# Nanobody design against a Streptococcus DUF1642 domain-containing protein

Target sequence: MNKQETVKGIEDEKILGFTTYEDERYNEGLITALSYVEAIDEPEKPVLTKEEAKWIKKLKARYISRENQLYIITRQGWGNDFCFSDYGEQVKLPYEYGEGKEDTRSVKRRLVDAIIYGYEVEKEKLYRARHKLTGEYLSQNYTKTGYYHGLDHFHILKLSKKDWEELGVLDNKMYEIEEVEE

Starting nanobody, numbered sequentially along the chain: QVQLQESGGGLVQAGGSLRLSCAASGSSEKIISAGWYRQAPGKEREFVAGIAGGIFTYYADSVKGRFTISRDNAKNTVYLQMNSLKPEDTAVYYCAVGTVLNVGGEYSSEEYYDYWGQGTQVTVSS

Folding the sequences together gives this model.
Amino acid sequence: MNKQETVKGIEDEKILGFTTYEDERYNEGLITALSYVEAIDEPEKPVLTKEEAKWIKKLKARYISRENQLYIITRQGWGNDFCFSDYGEQVKLPYEYGEGKEDTRSVKRRLVDAIIYGYEVEKEKLYRARHKLTGEYLSQNYTKTGYYHGLDHFHILKLSKKDWEELGVLDNKMYEIEEVEE
Amino acid sequence: QVQLQESGGGLVQAGGSLRLSCAASGSSEKIISAGWYRQAPGKEREFVAGIAGGIFTYYADSVKGRFTISRDNAKNTVYLQMNSLKPEDTAVYYCAVGTVLNVGGEYSSEEYYDYWGQGTQVTVSS
């Protein structure tokens, strides 16, 4: 049974027409199974951090051959893993060893997969801050001379969680942060 | 209570550079916003630069492109890097900080900030 036949078989099992709650849960399970089957023939692209993606771009610019790129990623670094010379300048990916840190082999695998299959870069989640009493969002005026509520939606601040923490908004009981969709 | 100590002032020739520091002590409260002001002899104190959180900076027009405000949260310290200094930059420079984000106020207003330093002299010779 090939992928197309399996997909069709799963789709044919869906309960159509008027459905009960139990039928809906059954159909949800089939949808989940379809997502796994649809992924079978496509190797998963790793998601790289911004630093890893930057390092990979510099590696590809320095070494055109895939074999050289893979060698640099996989070689024994002796405490200096993920480092190469770009015409006398050392290019190093910050990597921390130790308990609670990602294993070097796992990082090497992710970077190898990035060379072979391509990669996606992690998206930074952004948040807006809503004032709990007014429902208005914290905004910056056009001239950037202060912080305000109730400005139009183009002025609403959309910041990382770390940025909100540094503004003191995460610790402020009057605000609730919300993830920005899209 | 937060206490502020400015340092890094001095005498410098026109075109030179100085870096001012403002260290906060006396409280475990986090610096949320900070500003630098200056007062030349016979003049009113004026806004120079401000910073809020880690990424929002603002500058008086007279210093844009020459001065850079920054902060180091680990050291609870605010900096003003002053490049291409002119004799007109001669003044006593004051650090000001706030420990709560001021909503509805303007960064250039002195009321925006809660705590003030004693000042450090910057003198730019011709």
């Amino acid at each position: 049974m090939n992928k197309q036949e399996t997909v069709k078989g799963i789709e044919d099992e869906k309960i159509l027409g008027f459905t009960t709650y139990e039928d809906e849960r059954y159909n949800e399970g089939l949808i989940t199974a379809l997502s796994y089957v649809e992924a079978i023939d496509e190797p998963e692209k790793p998601v790289l951090t911004k630093e890893e993606a930057k390092w990979i771009k510099k590696l590809k610019a320095r070494y055109i051959s895939r074999e050289n790129q893979l060698y640099i990623i996989t070689r024994q670094g002796w405490g200096n893993d993920f480092c190469f010379s770009d015409y006398g300048e050392q290019v190093k990916l910050p990597y921390e060893y130790g308990e609670g840190k990602e294993d070097t082999r796992s990082v090497k695998r992710r970077l190898v997969d990035a060379i072979i299959y391509g990669y996606e870069v992690e998206k930074e989640k952004l948040y807006r801050a809503r004032h709990k009493l007014t429902g208005e969002y914290l905004s910056q005026n056009y001239t950037k001379t202060g912080y305000y509520h109730g400005l139009d939606h183009f002025h609403i601040l959309k910041l990382s969680k770390k940025d909100w923490e540094e503004l003191g908004v995460l610790d402020n009981k009057m605000y609730e942060i919300e993830e920005v969709e899209e | 209570q937060v206490q502020l100590q400015e340092s890094g002032g001095g005498l410098v020739q026109a075109g030179g550079s100085l870096r001012l520091s403002c260290a906060a002590s006396g409280s475990s409260e986090k610096i949320i916003s900070a500003g630098w002001y200056r007062q030349a002899p016979g003049k009113e104190r004026e806004f120079v630069a401000g910073i809020a959180g880690g990424i929002f900076t603002y500058y008086a027009d007279s210093v844009k492109g020459r001065f850079t405000i920054s902060r180091d949260n680990a050291k609870n310290t605010v900096y003003l890097q002053m490049n291409s200094l002119k004799p007109e930059d001669t003044a006593v420079y004051y650090c000001a900080v706030g420990t709560v984000l001021n909503v509805g106020g303007e960064y250039s207003s002195e009321e925006y900030y809660d705590y003030w330093g004693q000042g450090t002299q910057v003198t730019v010779s011709s």

All structures here, and all gains, losses and neutral effects, are computational estimates rather than measurements.

## CDR1 and CDR2 at the target helix

G53->Y, in the binder's CDR2, gives a large predicted loss relative to the starting design. The glycine only grazes target helix residues E166 and L167, and the tyrosine variant cannot be placed reliably on the target. A bulky ring may not fit where the loop runs so close to the helix.

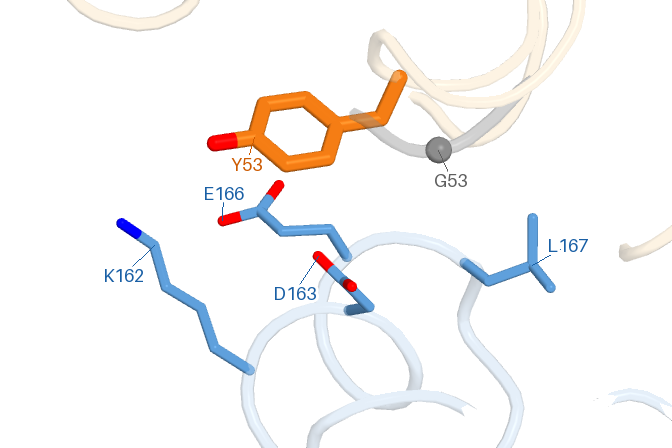
G53->Y near target K162, D163, E166 and L167, with the old side chain in gray, the new one in orange and target residues in blue. Throughout, dashed lines are the polar contacts of just the one model drawn; the text goes by what most predictions agree on, which may be fewer bonds.

With K30->Y in CDR1, predicted affinity is much lower. The lysine hydrogen-bonds to the backbone of target E165, whereas the tyrosine variant has no dependable binding geometry. A flexible, positively charged side chain plausibly suits this acidic stretch better than a stiff, neutral ring.

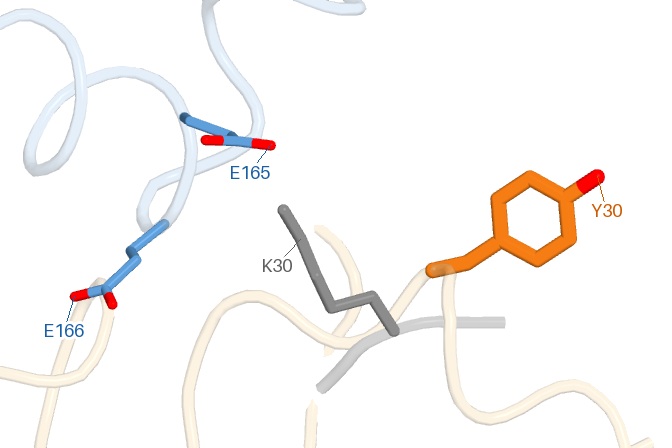
K30->Y near target E165 and E166, with the variant superimposed on the earlier design's pose.

I32->S, also in CDR1, is predicted to be severely damaging. The isoleucine rests against target L167, and with serine the modelled arrangement of the complex is uncertain. A small polar group probably cannot supply the hydrophobic cover that this leucine needs. The starting design remains the best design so far.

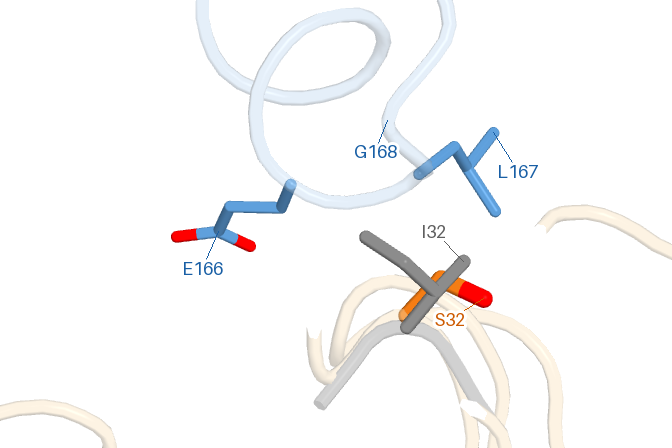
I32->S near target E166, L167 and G168.

## CDR3 along the target strand

G104->W is predicted to be tolerated, with no clear change, and is not kept. The glycine forms a backbone-to-backbone hydrogen bond with target Y147, while the tryptophan only brushes that residue. Binder V103 also loses contact with target L138 and Y148, but binder Y58 and E106 now lie against target T145. These changes may roughly cancel.

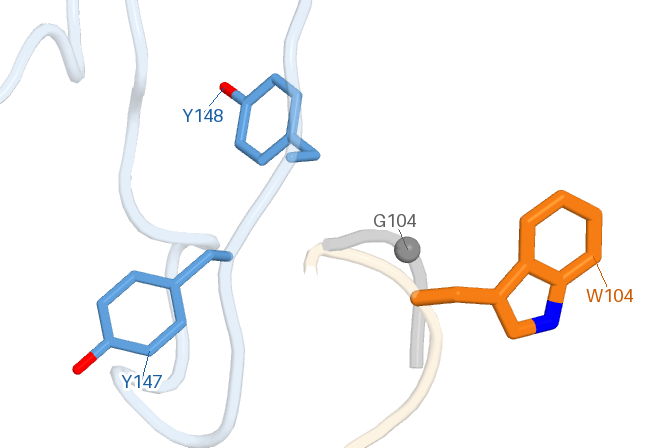
G104->W near target Y147 and Y148.

Y107->M leaves predicted affinity about level, so the tyrosine stays. Both residues hydrogen-bond to target T145, backbone to backbone, and lean on T145 and Y147. Methionine gives up the contact with target G146, while binder Y58 picks up T145. The backbone bond and a sizeable side chain seem to matter more here than an aromatic ring.

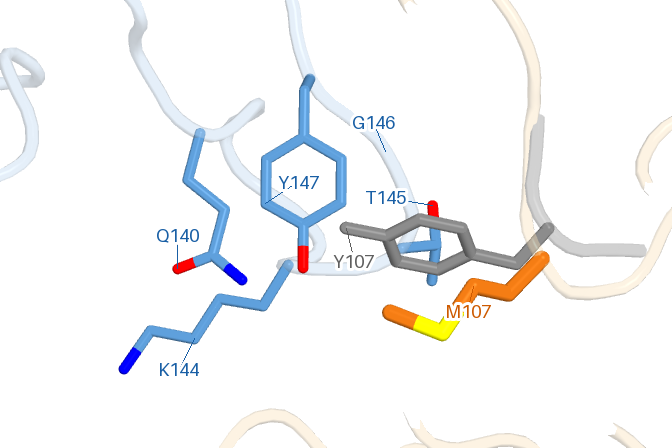
Y107->M near target Q140, K144, T145, G146 and Y147.

The V103->L variant is inferior by the score and is dropped. Valine nestles against target L138, Y148 and H149. Leucine keeps H149 but trades the others for Y147, and a new contact between binder Y58 and target T145 does not make up the difference. Both side chains are hydrophobic, so shape is the likely cause, with the shorter valine fitting this surface better.

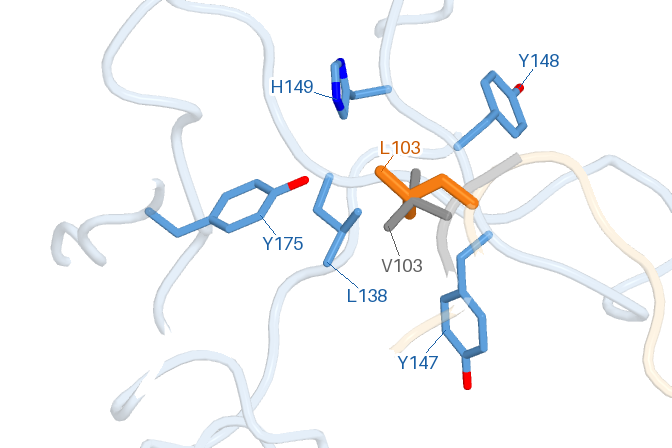
V103->L near target L138, Y147, Y148, H149 and Y175.

## CDR2 and the acidic side of the helix

I55->R is predicted to be advantageous. Isoleucine simply lies against target D163, whereas arginine keeps that contact and adds a salt bridge to the carboxylate. Neighbouring binder F56 also comes against D163, losing target Q140, Y147 and L157 while retaining L159 and L167. The charge pairing probably accounts for the gain. This variant becomes the best design so far, and R55 is carried forward.

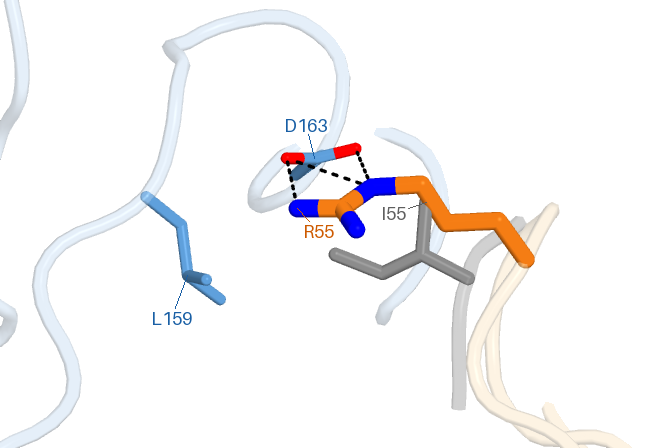
I55->R near target L159 and D163.

On that background, G53->A brings a large predicted loss. The added methyl group turns a glancing approach to target E166 and L167 into direct contact. Binder F56 loses target D163, and binder E106 gains target T145. Since alanine and tyrosine both fare badly, the position may have no room for a side chain, or may need a backbone conformation that favors glycine. Extra contact is not necessarily a benefit, and G53 stays.

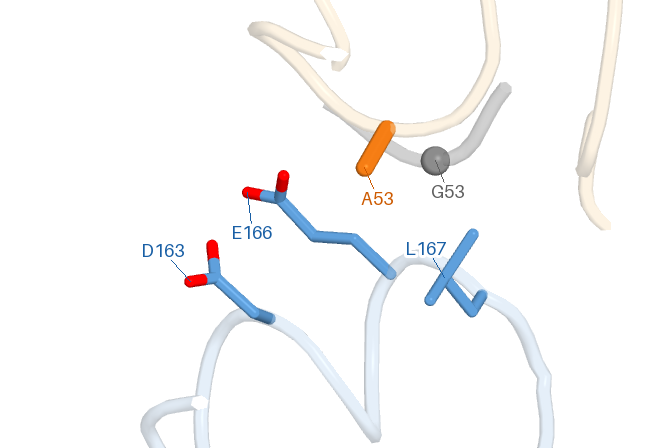
G53->A near target D163, E166 and L167.

Predicted affinity is lower with G54->K, which is not adopted. The glycine backbone hydrogen-bonds to target E166, but lysine loses that bond and hardly reaches the glutamate. Although the opposite charges look complementary, no salt bridge appears. The loop geometry that glycine allows seems more valuable than a positive charge here.

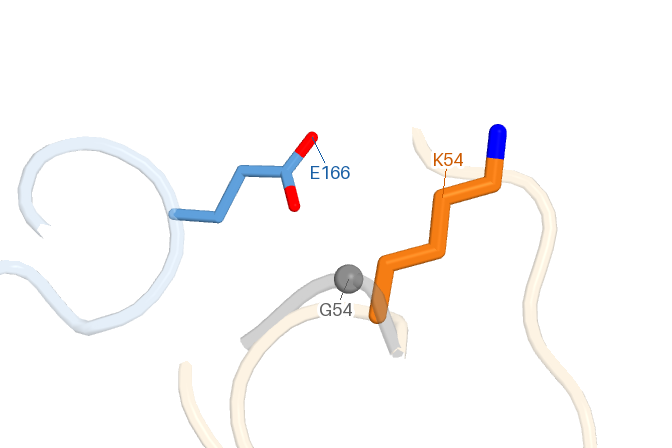
G54->K near target E166.

## Around target Y147

N102->R, in CDR3, makes no appreciable difference to the prediction and is left out. Asparagine and arginine alike only skim target Y147, and binder E106 gains a contact with target T145. The longer, charged side chain apparently finds no partner.

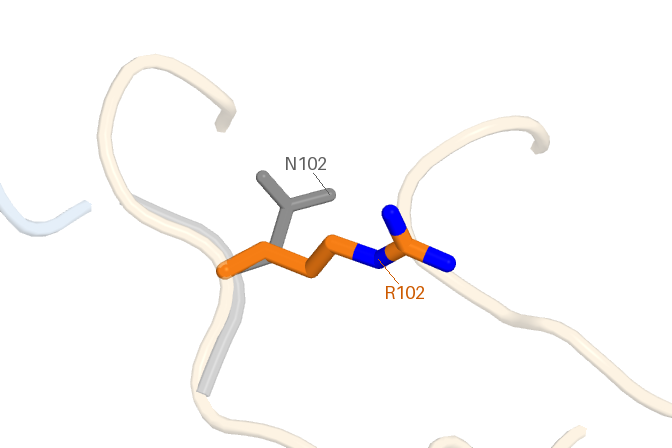
N102->R, with no target residue close enough to be drawn.

F56->S, in CDR2, is a predicted loss, so phenylalanine is retained. Its ring lies across target L159, D163 and L167. Serine abandons those contacts and instead hydrogen-bonds to target Y147. That polar bond is probably poor compensation for uncovering the leucines.

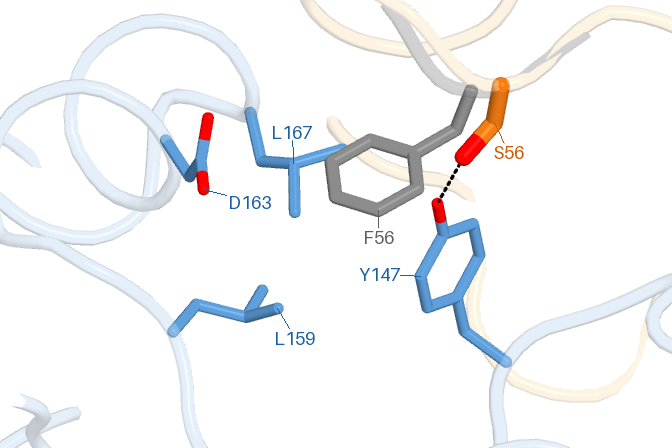
F56->S near target Y147, L159, D163 and L167.

The CDR3 variant Y112->F is superior by the score. Tyrosine makes only marginal contact with target Y147, whereas phenylalanine settles against it. Binder G105 also gains a backbone-to-backbone hydrogen bond with Y147, and binder E106 comes against target T145 and G146. Removing the hydroxyl may let the ring sit closer and the loop lie more snugly along the strand. The best design so far now carries I55->R/Y112->F.

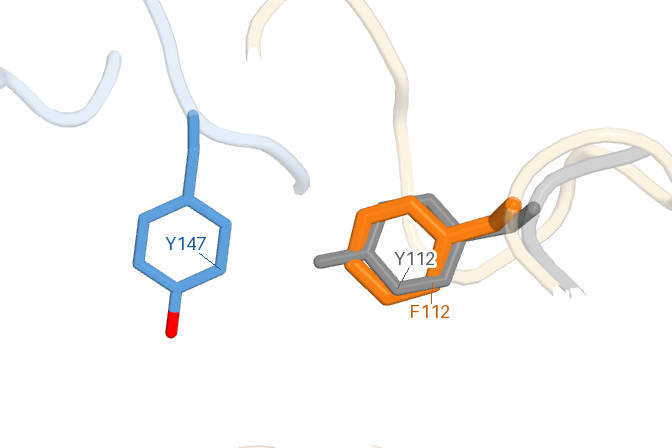
Y112->F near target Y147.

## The T145 loop and the adjoining strand

Y58->F, in CDR2, is predicted to be neutral and is not carried forward. In the best design so far, Y58 rests on target T145, and phenylalanine does the same. The ring appears to provide the contact, with little contribution from the hydroxyl.

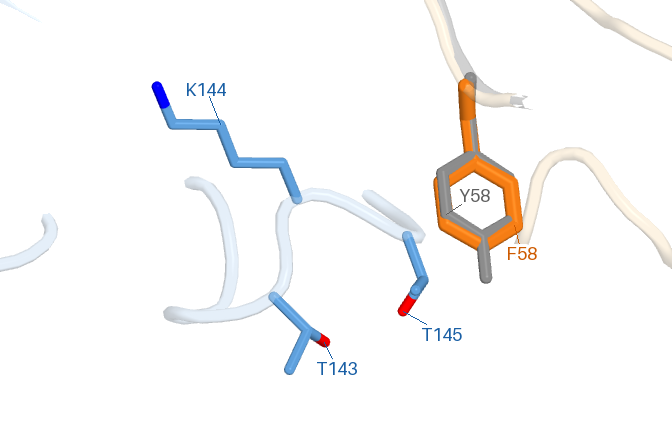
Y58->F near target T143, K144 and T145.

With N102->D, predicted affinity is essentially unchanged, and asparagine stays. Its faint contact with target Y147 gives way to no consistent target contact at all. As neither a positive nor a negative charge has much effect, this CDR3 position is probably peripheral to the interface.

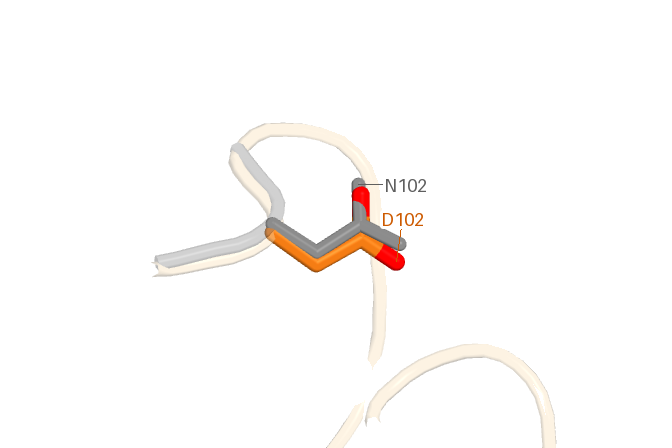
N102->D, with no target residue close enough to be drawn.

G105->Y is predicted to be tolerated but offers no clear gain, so it is not kept. The glycine's backbone hydrogen bond with target Y147 disappears, and the tyrosine sits only at the fringe of target G146 and Y147. The contacts do not explain why losing this bond costs so little.

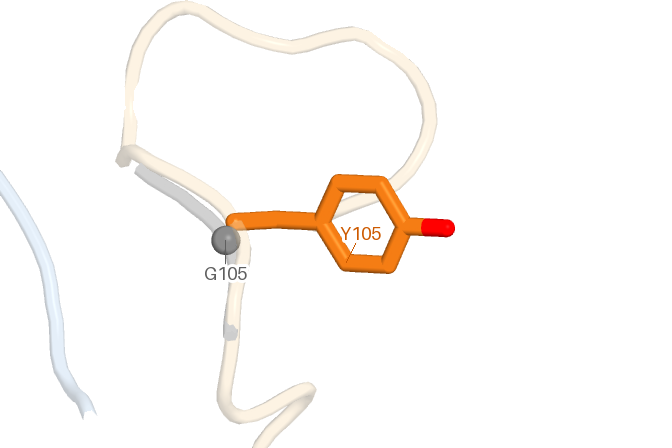
G105->Y, with no target residue close enough to be drawn.

## The complex

The best design overall carries I55->R/Y112->F. It is far superior to the starting design by the score, and its predicted interface is of moderate confidence.

Final sequence: QVQLQESGGGLVQAGGSLRLSCAASGSSEKIISAGWYRQAPGKEREFVAGIAGGRFTYYADSVKGRFTISRDNAKNTVYLQMNSLKPEDTAVYYCAVGTVLNVGGEYSSEEFYDYWGQGTQVTVSS

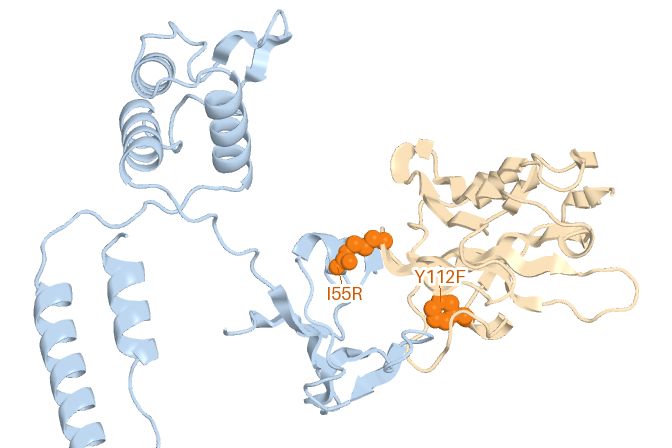
The whole final complex, with the target in pale blue, the binder in pale orange and the side chains that differ from the start as orange spheres.

## What this target wants from a binder

At the target helix, the predictions favor positive charges that reach a specific partner: binder R55 pairs with target D163, and binder K30 bonds to the backbone of target E165. The nearby nonpolar surface calls for substantial hydrophobic side chains, with binder I32 on target L167 and binder F56 across target L159 and L167. Glycine is preferred at binder positions 53 and 54, where CDR2 passes close to the helix and hydrogen-bonds to target E166.

Along the target strand, the predictions favor a compact valine at binder position 103, against target L138, Y148 and H149, and phenylalanine over tyrosine at position 112, against target Y147. Binder G104, G105 and Y107 make backbone hydrogen bonds with target Y147 or T145, yet each accepts the one replacement tried. Binder positions 58 and 102 are also permissive, though none of these tolerated replacements gives a clear predicted gain.

The changes to avoid in the binder, by these predictions, are adding side chains at 53 or 54, putting tyrosine at 30, shrinking 32 or 56 to a small polar residue, and lengthening 103 to leucine.